The binder in this story covers a mixed surface on a bacterial protein of the pyridoxamine 5'-phosphate oxidase family. A helical stretch of the target, with both greasy and charged side chains, lies beside several loops and strands. The binder, an 88-residue minibinder, lays its first two helices across this patch.

Target sequence: MSKLSEKASEYLSREERLNVLSTSNKAGENNIAVFGSVMAVDDSTVMLMLGENTTCANLRENPRAALLVYVPGKGGLQAEGCRVYLRLRAMEDTGERFEQIKAGIRARVGDAADMLKHLAIFEVLKVRPIIDLGQEI

Starting binder: SGRDMPIYYDFVGLLNQIADAYEREEDEAFDKDAKVYRKSLREKMEEVRQAPDAGTPDGKLFLRGLQDLDEAFTELLALYEEQRRRRQ

Co-folded model of the target and the binder:
């Protein structure tokens, strides 16, 4: 299993970033969704909050996901961001960690955070650069 | 600035959740989520208007983004009301 490098971890903490998550159901039908609150809590664990949506439904059938983290500005091989391949390990609907993370999102979007029902906890499987010529990230 | 981008995308994701409820004709979910979404979005817009950086280019761009989401939500409400009427 791969871990997030220091550089990849920095991209997942970069304020100016776009997070796009790809999931699929068991039939292989793809979904892509944008997330503002994706968190690397250590070098092998990524978390995000979900409501009752297609992403959530897909993850119940298929634990694999792919995350694009893109930081706009630089191009070519200097492009900032990474592709993170994930496997769902748990969903938490209650508990101290759930409430702490939800409170952080509430600070950003107010009571609309109540639409978010699940803390999805992912294991990092692999990390790739935006343009992958075989170099490490 | 950079902190505004995650807030904007959080609101995009929440709007899409409401749009999903519209597509699936899940009226109870739609009504519940729409109420809290509109309130929270408008509260954030007011907060942004009052912020120390409101007059900067970044502050203005952020407010415009939230206003664009409020307009998109208004369109979604109109679509939902028409859909619901047609189902009767």
């Amino acid at each position: 299993m791969s871990k997030l490098s220091e550089k990849a971890s920095e991209y997942l903490s970069r304020e100016e970033r776009l997070n796009v998550l790809s999931t699929s159901n068991k039939a292989g039908e793809n979904n892509i969704a944008v997330f503002g609150s994706v968190m690397a809590v250590d070098d092998s664990t990524v978390m995000l909050m979900l409501g009752e949506n297609t992403t959530c439904a897909n993850l119940r059938e298929n634990p694999r996901a792919a995350l694009l983290v893109y930081v706009p500005g630089k191009g070519g091989l200097q492009a900032e961001g990474c592709r993170v391949y994930l496997r769902l390990r748990a969903m938490e609907d209650t508990g101290e960690r759930f409430e702490q993370i939800k409170a952080g999102i509430r600070a950003r979007v107010g009571d609309a955070a109540d639409m978010l029902k699940h803390l999805a906890i992912f294991e990092v499987l692999k990390v790739r650069p935006i343009i992958d010529l075989g170099q490490e990230i | 600035s950079g902190r505004d981008m995650p807030i904007y995308y959080d609101f995009v994701g929440l709007l899409n959740q409401i749009a999903d409820a519209y597509e699936r004709e899940e009226d109870e979910a739609f009504d519940k989520d729409a109420k809290v979404y509109r309130k929270s979005l408008r509260e954030k817009m007011e907060e942004v208007r009052q912020a120390p950086d409101a007059g900067t280019p970044d502050g203005k761009l952020f407010l415009r983004g939230l206003q664009d989401l409020d307009e998109a939500f208004t369109e979604l409400l109109a679509l939902y009301e028409e859909q619901r009427r047609r189902r009767q």

The structures and binding effects described here may be plausible, but all are computed and none is measured. Each design is built from, and compared with, the best so far, called the incumbent. Mutations are always in the binder.

## Positions 6 and 13

What happens with isoleucine in place of Pro6 and alanine in place of Gly13? The design is more likely to bind, by the model, and becomes the incumbent. Ile6 gives up a backbone hydrogen bond to the target's Arg108 but packs against that residue and Arg17, while Ala13 reaches the target's Phe35. Extra packing or a steadier first helix may help, though neither mutation can take the credit alone.

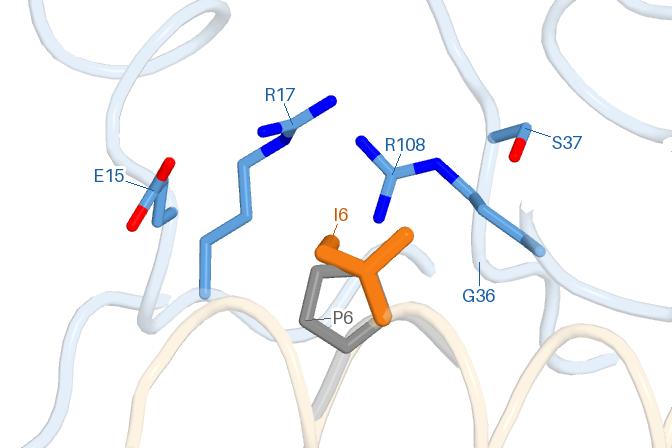
Isoleucine in place of Pro6 near the target's Glu15, Arg17 and Arg108, with the old side chain gray, the new one orange and target residues blue. In every panel, a dashed line is a polar contact in that particular model; some don't hold up in repeat predictions, and the text doesn't count them.

## Positions 5, 6 and 11

How about tyrosine in place of Met5, glycine in place of Ile6 and asparagine in place of Phe11? This scores far below the incumbent. On the target, Tyr5 trades Leu18 for Pro72, Gly6 has only a backbone hydrogen bond to Arg108, and Asn11 hardly reaches Val109. Stripping away hydrophobic side chains is a plausible cause.

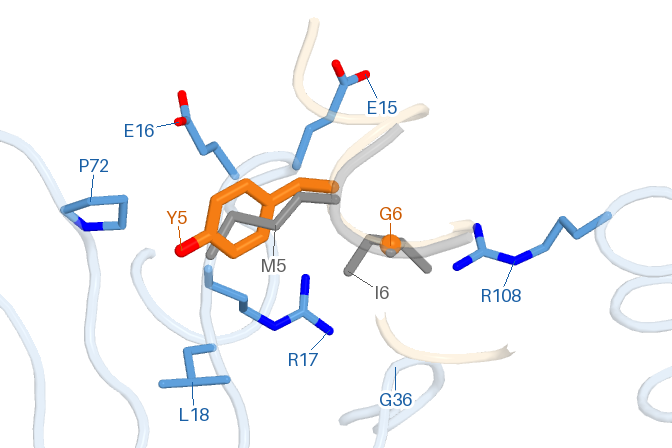
Tyrosine in place of Met5 and glycine in place of Ile6, with the target's Glu16, Arg17, Leu18 and Arg108.

## Positions 9 and 13

What of asparagine in place of Tyr9, with glycine in place of Ala13? The design scores level with the incumbent, which stays. Asn9 keeps the target's Val34 but loses Leu18, and Gly13 leaves Phe35. Those lost contacts appear dispensable.

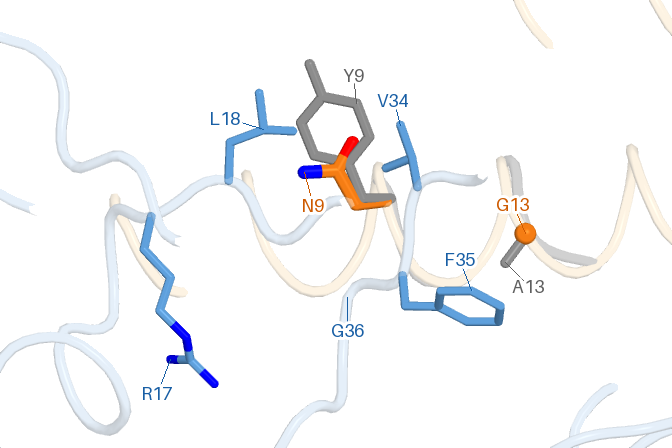
Asparagine in place of Tyr9 and glycine in place of Ala13, near the target's Leu18, Val34 and Phe35.

## Positions 10 and 36

Does glutamate in place of Asp10, with leucine in place of Val36, change anything? By the model, binding is about as likely as before. The longer acid loses a hydrogen bond to the backbone of the target's Ser37, but keeps one to its side chain and reaches Ile105. Leu36 swaps the target's Ala112 for Asp114 while staying on Met115.

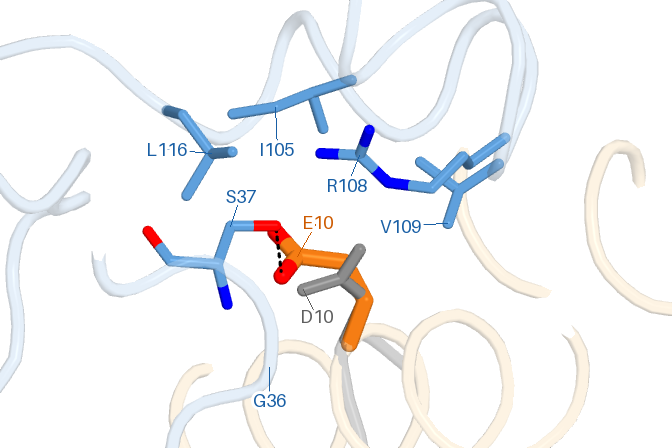
Glutamate in place of Asp10, among the target's Ser37, Ile105, Arg108 and Val109.

## Positions 10 and 17

And glutamate in place of Asp10 with isoleucine in place of Gln17? This also scores about even. Glu10 exchanges its hydrogen bonds to the target's Ser37 for a salt bridge with Arg108. Ile17 still touches the target's Gly51 and Met115, but its side chain cannot hydrogen bond to the Met115 backbone. The polar network seems to have some give.

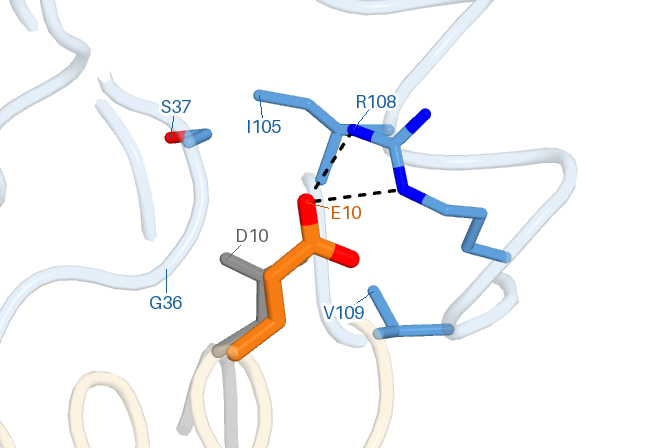
Glutamate in place of Asp10, beside the target's Gly36, Ser37, Arg108 and Val109.

## Positions 7 and 40

What do leucine in place of Ile7 and valine in place of Ser40 do? They make the design much less likely to bind, by the model. Leu7 still rests on the target's Arg108. Ser40, in the second helix, hydrogen bonds to the backbone of the target's Asp111 and Ala112, and valine offers only packing there. The missing hydroxyl is the likelier culprit.

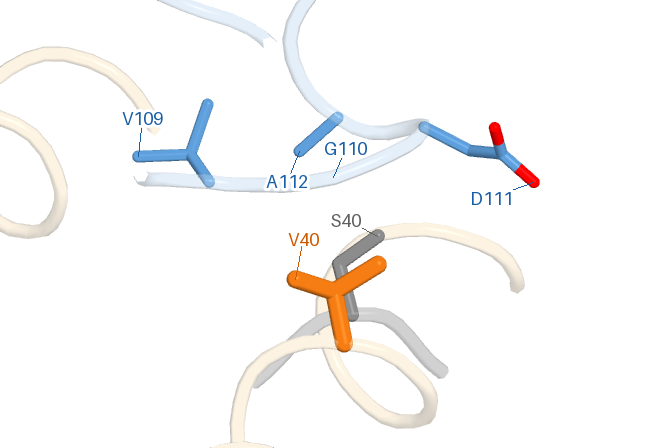
Valine in place of Ser40, against the target's Val109, Asp111 and Ala112.

## Positions 6, 13 and 67

What comes of lysine in place of Ile6, glycine in place of Ala13 and glutamate in place of Gln67? The design scores on a par with the incumbent. Lys6 packs on the target's Arg108, apparently tolerating the positive charge there and on Arg17. Gly13 again loses the target's Phe35, and position 67, in the third helix, has no lasting contact.

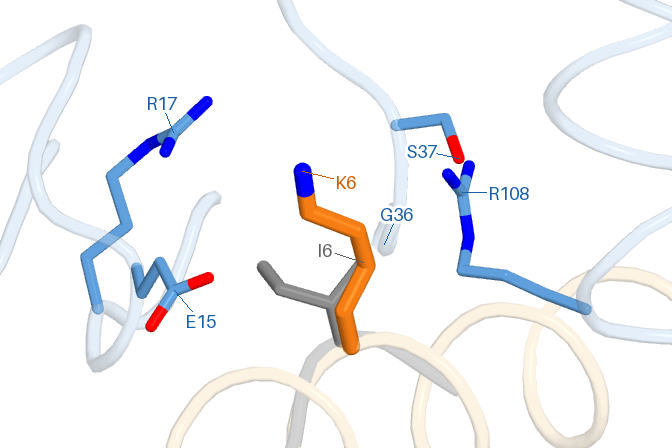
Lysine in place of Ile6, near the target's Arg17 and Arg108.

## Positions 6 and 24

How does glutamine in place of Ile6 fare alongside phenylalanine in place of Arg24? It scores well below the incumbent. Gln6 keeps only the target's Arg108, while Phe24 lies on its Glu52, Asn53, Thr54 and Ala57. At the other end of the helix, the binder's Met5 and Tyr9 lose contacts. The ring may shift the helix, but the mutations are not tested apart.

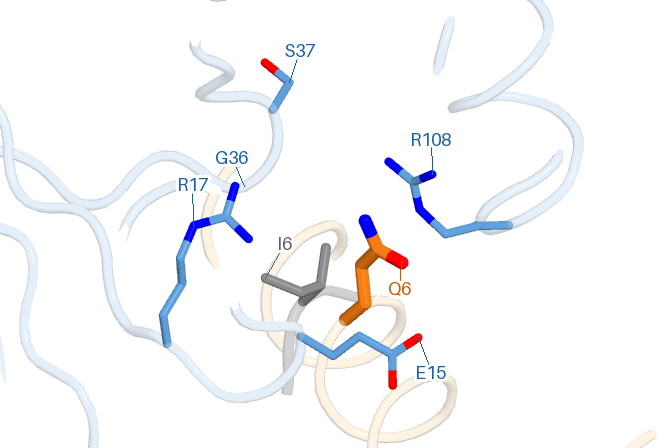
Glutamine in place of Ile6, with the target's Glu15, Arg17, Gly36 and Arg108.

## Positions 5 and 14

What about phenylalanine in place of Met5 and valine in place of Leu14? By the model, binding becomes far less likely. Leu14 nestles among the target's Val109, Ala112, Met115 and Leu116, and the shorter valine reaches only Met115, probably leaving this hydrophobic pocket underfilled. Phe5, like tyrosine earlier, moves from the target's Leu18 to Pro72 and may share the blame.

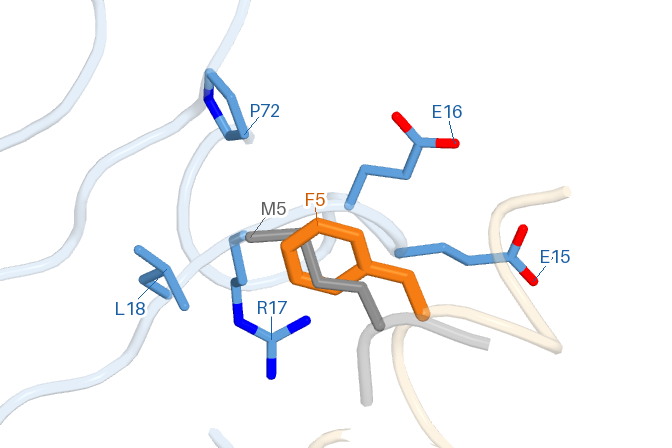
Phenylalanine in place of Met5, near the target's Glu16, Arg17, Leu18 and Pro72.

## Positions 6 and 33

What follows from alanine in place of Ile6 and tyrosine in place of Asp33? The design scores much like the incumbent. Ala6 has just a backbone hydrogen bond to the target's Arg108, suggesting that bulk is optional here. Tyr33 touches the target's Met115 as aspartate does, while the binder's Tyr37 loses that contact.

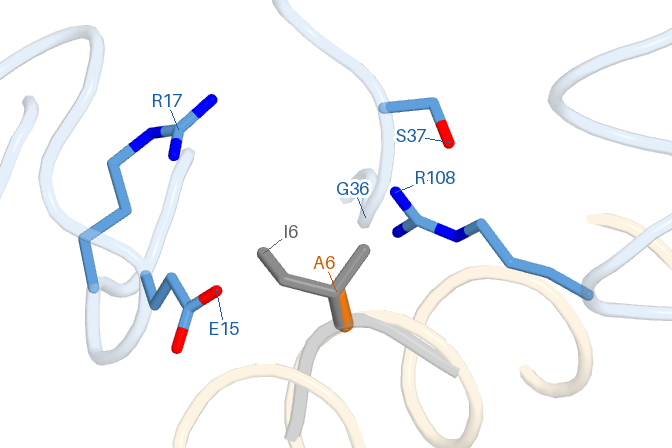
Alanine in place of Ile6, with the target's Glu15, Arg17, Gly36 and Arg108.

## Positions 26 and 73

What is the effect of aspartate in place of Glu26 and leucine in place of Phe73? This design scores above the incumbent and takes over. Neither the loop position 26 nor position 73 in the third helix steadily touches the target. The binder's Val12 newly meets the target's Val34, but the contacts do not really explain the gain.

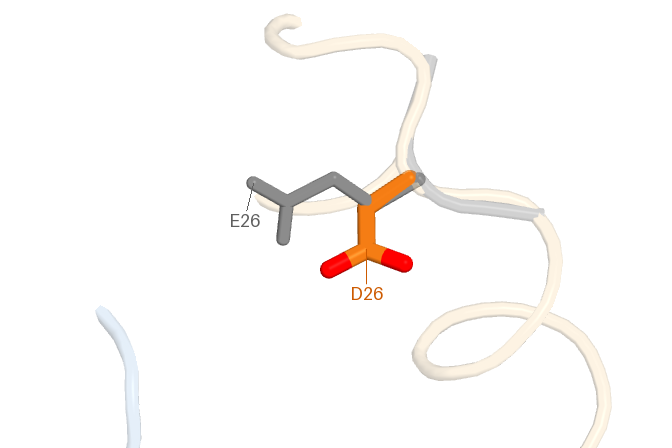
Aspartate in place of Glu26, with no target residue near enough to be shown.

## Positions 14, 17 and 36

How does the binder take glutamate in place of both Leu14 and Gln17, plus leucine in place of Val36? It is far less likely to bind, by the model. Glu14 loses the target's Val109 and Leu116, and a charge in that greasy pocket is probably costly. Glu17 loses the hydrogen bond to the target's Met115 but adds others to Glu52 and Asn53, and Leu36 only grazes the surface.

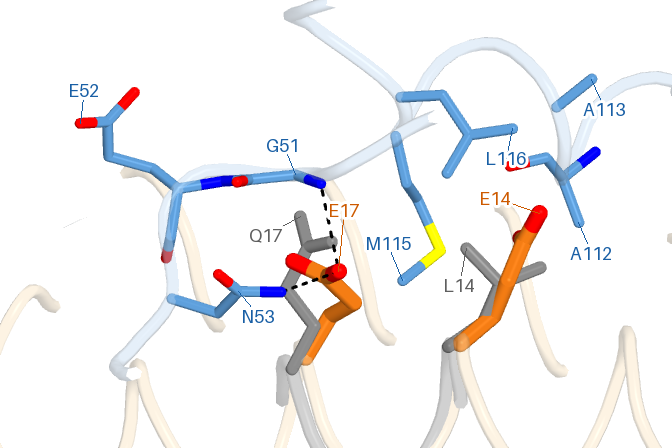
Glutamate in place of Leu14 and Gln17, near the target's Gly51, Asn53, Met115 and Leu116.

## Positions 16, 36 and 80

What about aspartate in place of Asn16, isoleucine in place of Val36 and histidine in place of Tyr80? The design scores above the incumbent, so all three carry forward. Asp16 just brushes the target's Ala33, Ile36 keeps Asp111 and Met115 but loses Ala112, and His80 makes no steady contact. The interface offers no clear reason for the improvement.

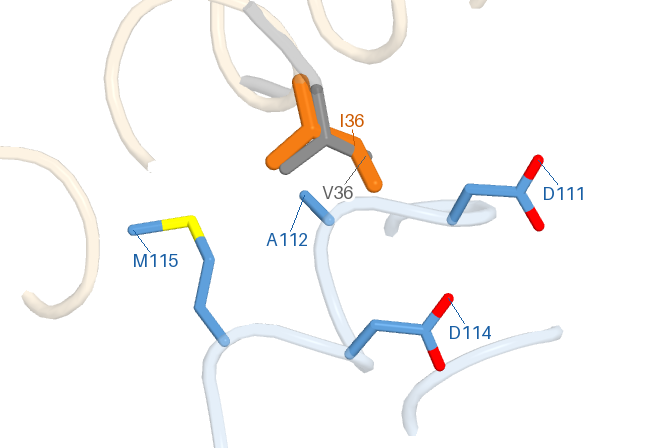
Isoleucine in place of Val36, beside the target's Asp111, Ala112 and Met115.

## Positions 6 and 44

Do lysine in place of Ile6 and leucine in place of Lys44 make a difference? By the model, the odds of binding hardly move. Lys6 again sits by the target's Arg17 and Arg108. Leu44 cannot make lysine's hydrogen bond to the Arg108 backbone, which therefore looks expendable.

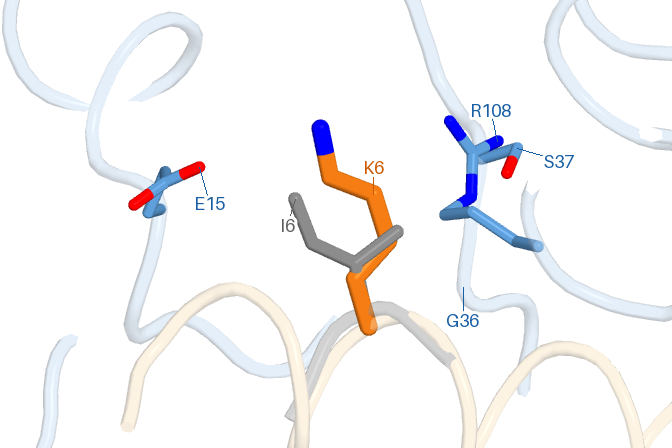
Lysine in place of Ile6, near the target's Glu15 and Arg108.

## Positions 2 and 3

What happens with asparagine in place of Gly2 and lysine in place of Arg3? The design scores roughly the same. Asn2 gains a hydrogen bond to the target's Glu15, and Lys3 shifts its packing from Arg108 to Glu15. New contacts at the helix tip, which is often mobile, seem to count for little.

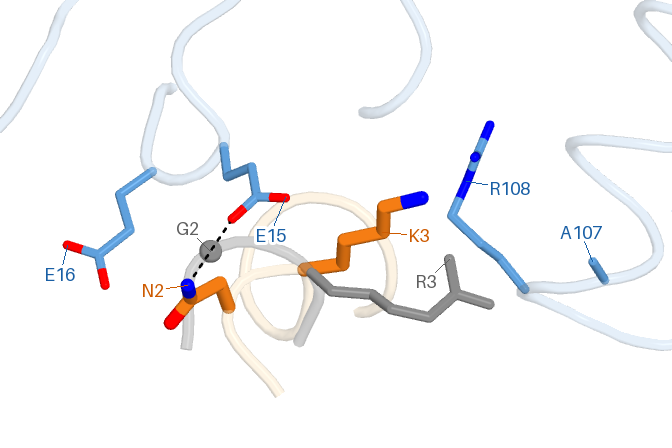
Asparagine in place of Gly2 and lysine in place of Arg3, by the target's Glu15, Glu16 and Arg108.

## Positions 14 and 16

How do phenylalanine in place of Leu14 and valine in place of Asp16 turn out? The pair scores far below the incumbent. Phe14 touches the same target residues as leucine, but the binder's Ile6, Ala13 and Gln17 each lose a contact, and Val16 has no steady partner. The ring may be too bulky to seat well, though valine could contribute.

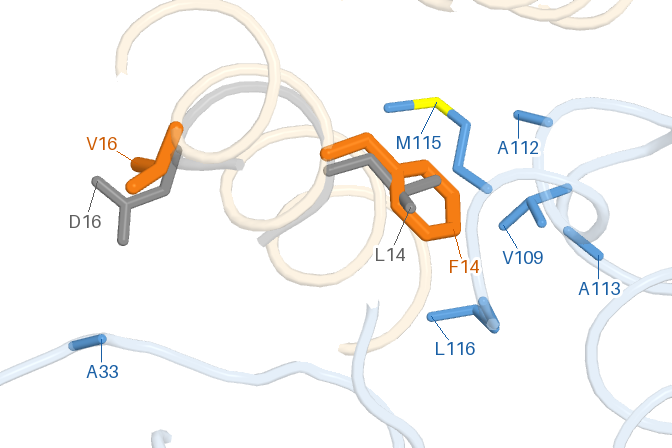
Phenylalanine in place of Leu14 and valine in place of Asp16, with the target's Ala33, Val109, Ala112, Met115 and Leu116.

## Positions 6 and 40

And lysine in place of Ile6 with isoleucine in place of Ser40? The design is less likely to bind, by the model. Lys6 keeps packing on the target's Glu15 and Arg108, while Ile40, like valine, forfeits the hydrogen bonds to Asp111 and Ala112. Since Lys6 is tolerated in other designs, suspicion falls on position 40.

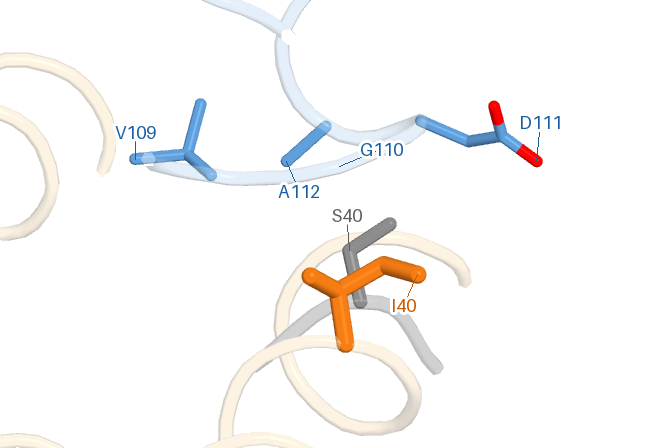
Isoleucine in place of Ser40, against the target's Val109, Asp111 and Ala112.

## What the target wants

The best design carries Ile6, Ala13, Asp16, Asp26, Ile36, Leu73 and His80. It scores far above the start, and its interface is predicted with confidence.

Final binder: SGRDMIIYYDFVALLDQIADAYEREDDEAFDKDAKIYRKSLREKMEEVRQAPDAGTPDGKLFLRGLQDLDEALTELLALHEEQRRRRQ

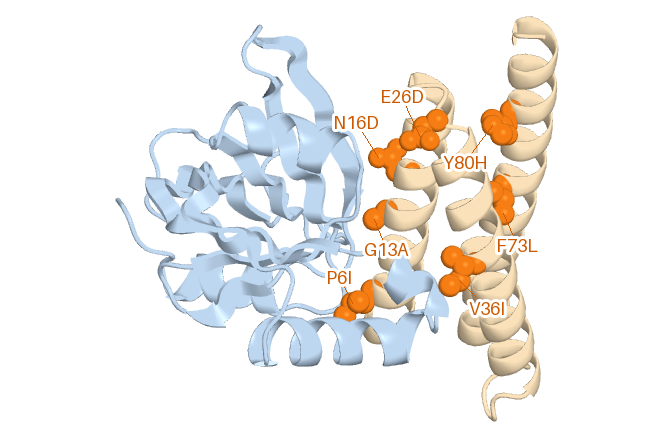
The final complex, with the target pale blue, the binder pale orange and side chains that differ from the start as orange spheres.

Every design changes several residues, so these lessons are inferences. The predictions most clearly favor leucine at binder position 14, in the pocket formed by the target's Val109, Ala112, Met115 and Leu116, and serine at 40, hydrogen bonding to the backbone of Asp111 and Ala112. They also favor keeping Met5 and Phe11, with an acid at 10 facing the target's Ser37 and Arg108. Binder positions 6, 9, 13, 17, 33, 36 and 44 allow some variety.

The changes to avoid, by the model, are shorter, charged or aromatic side chains at 14 and branched hydrophobic ones at 40, and possibly rings at 5 and 24. Positions away from the interface deserve a look too, since one predicted gain comes entirely from mutations there.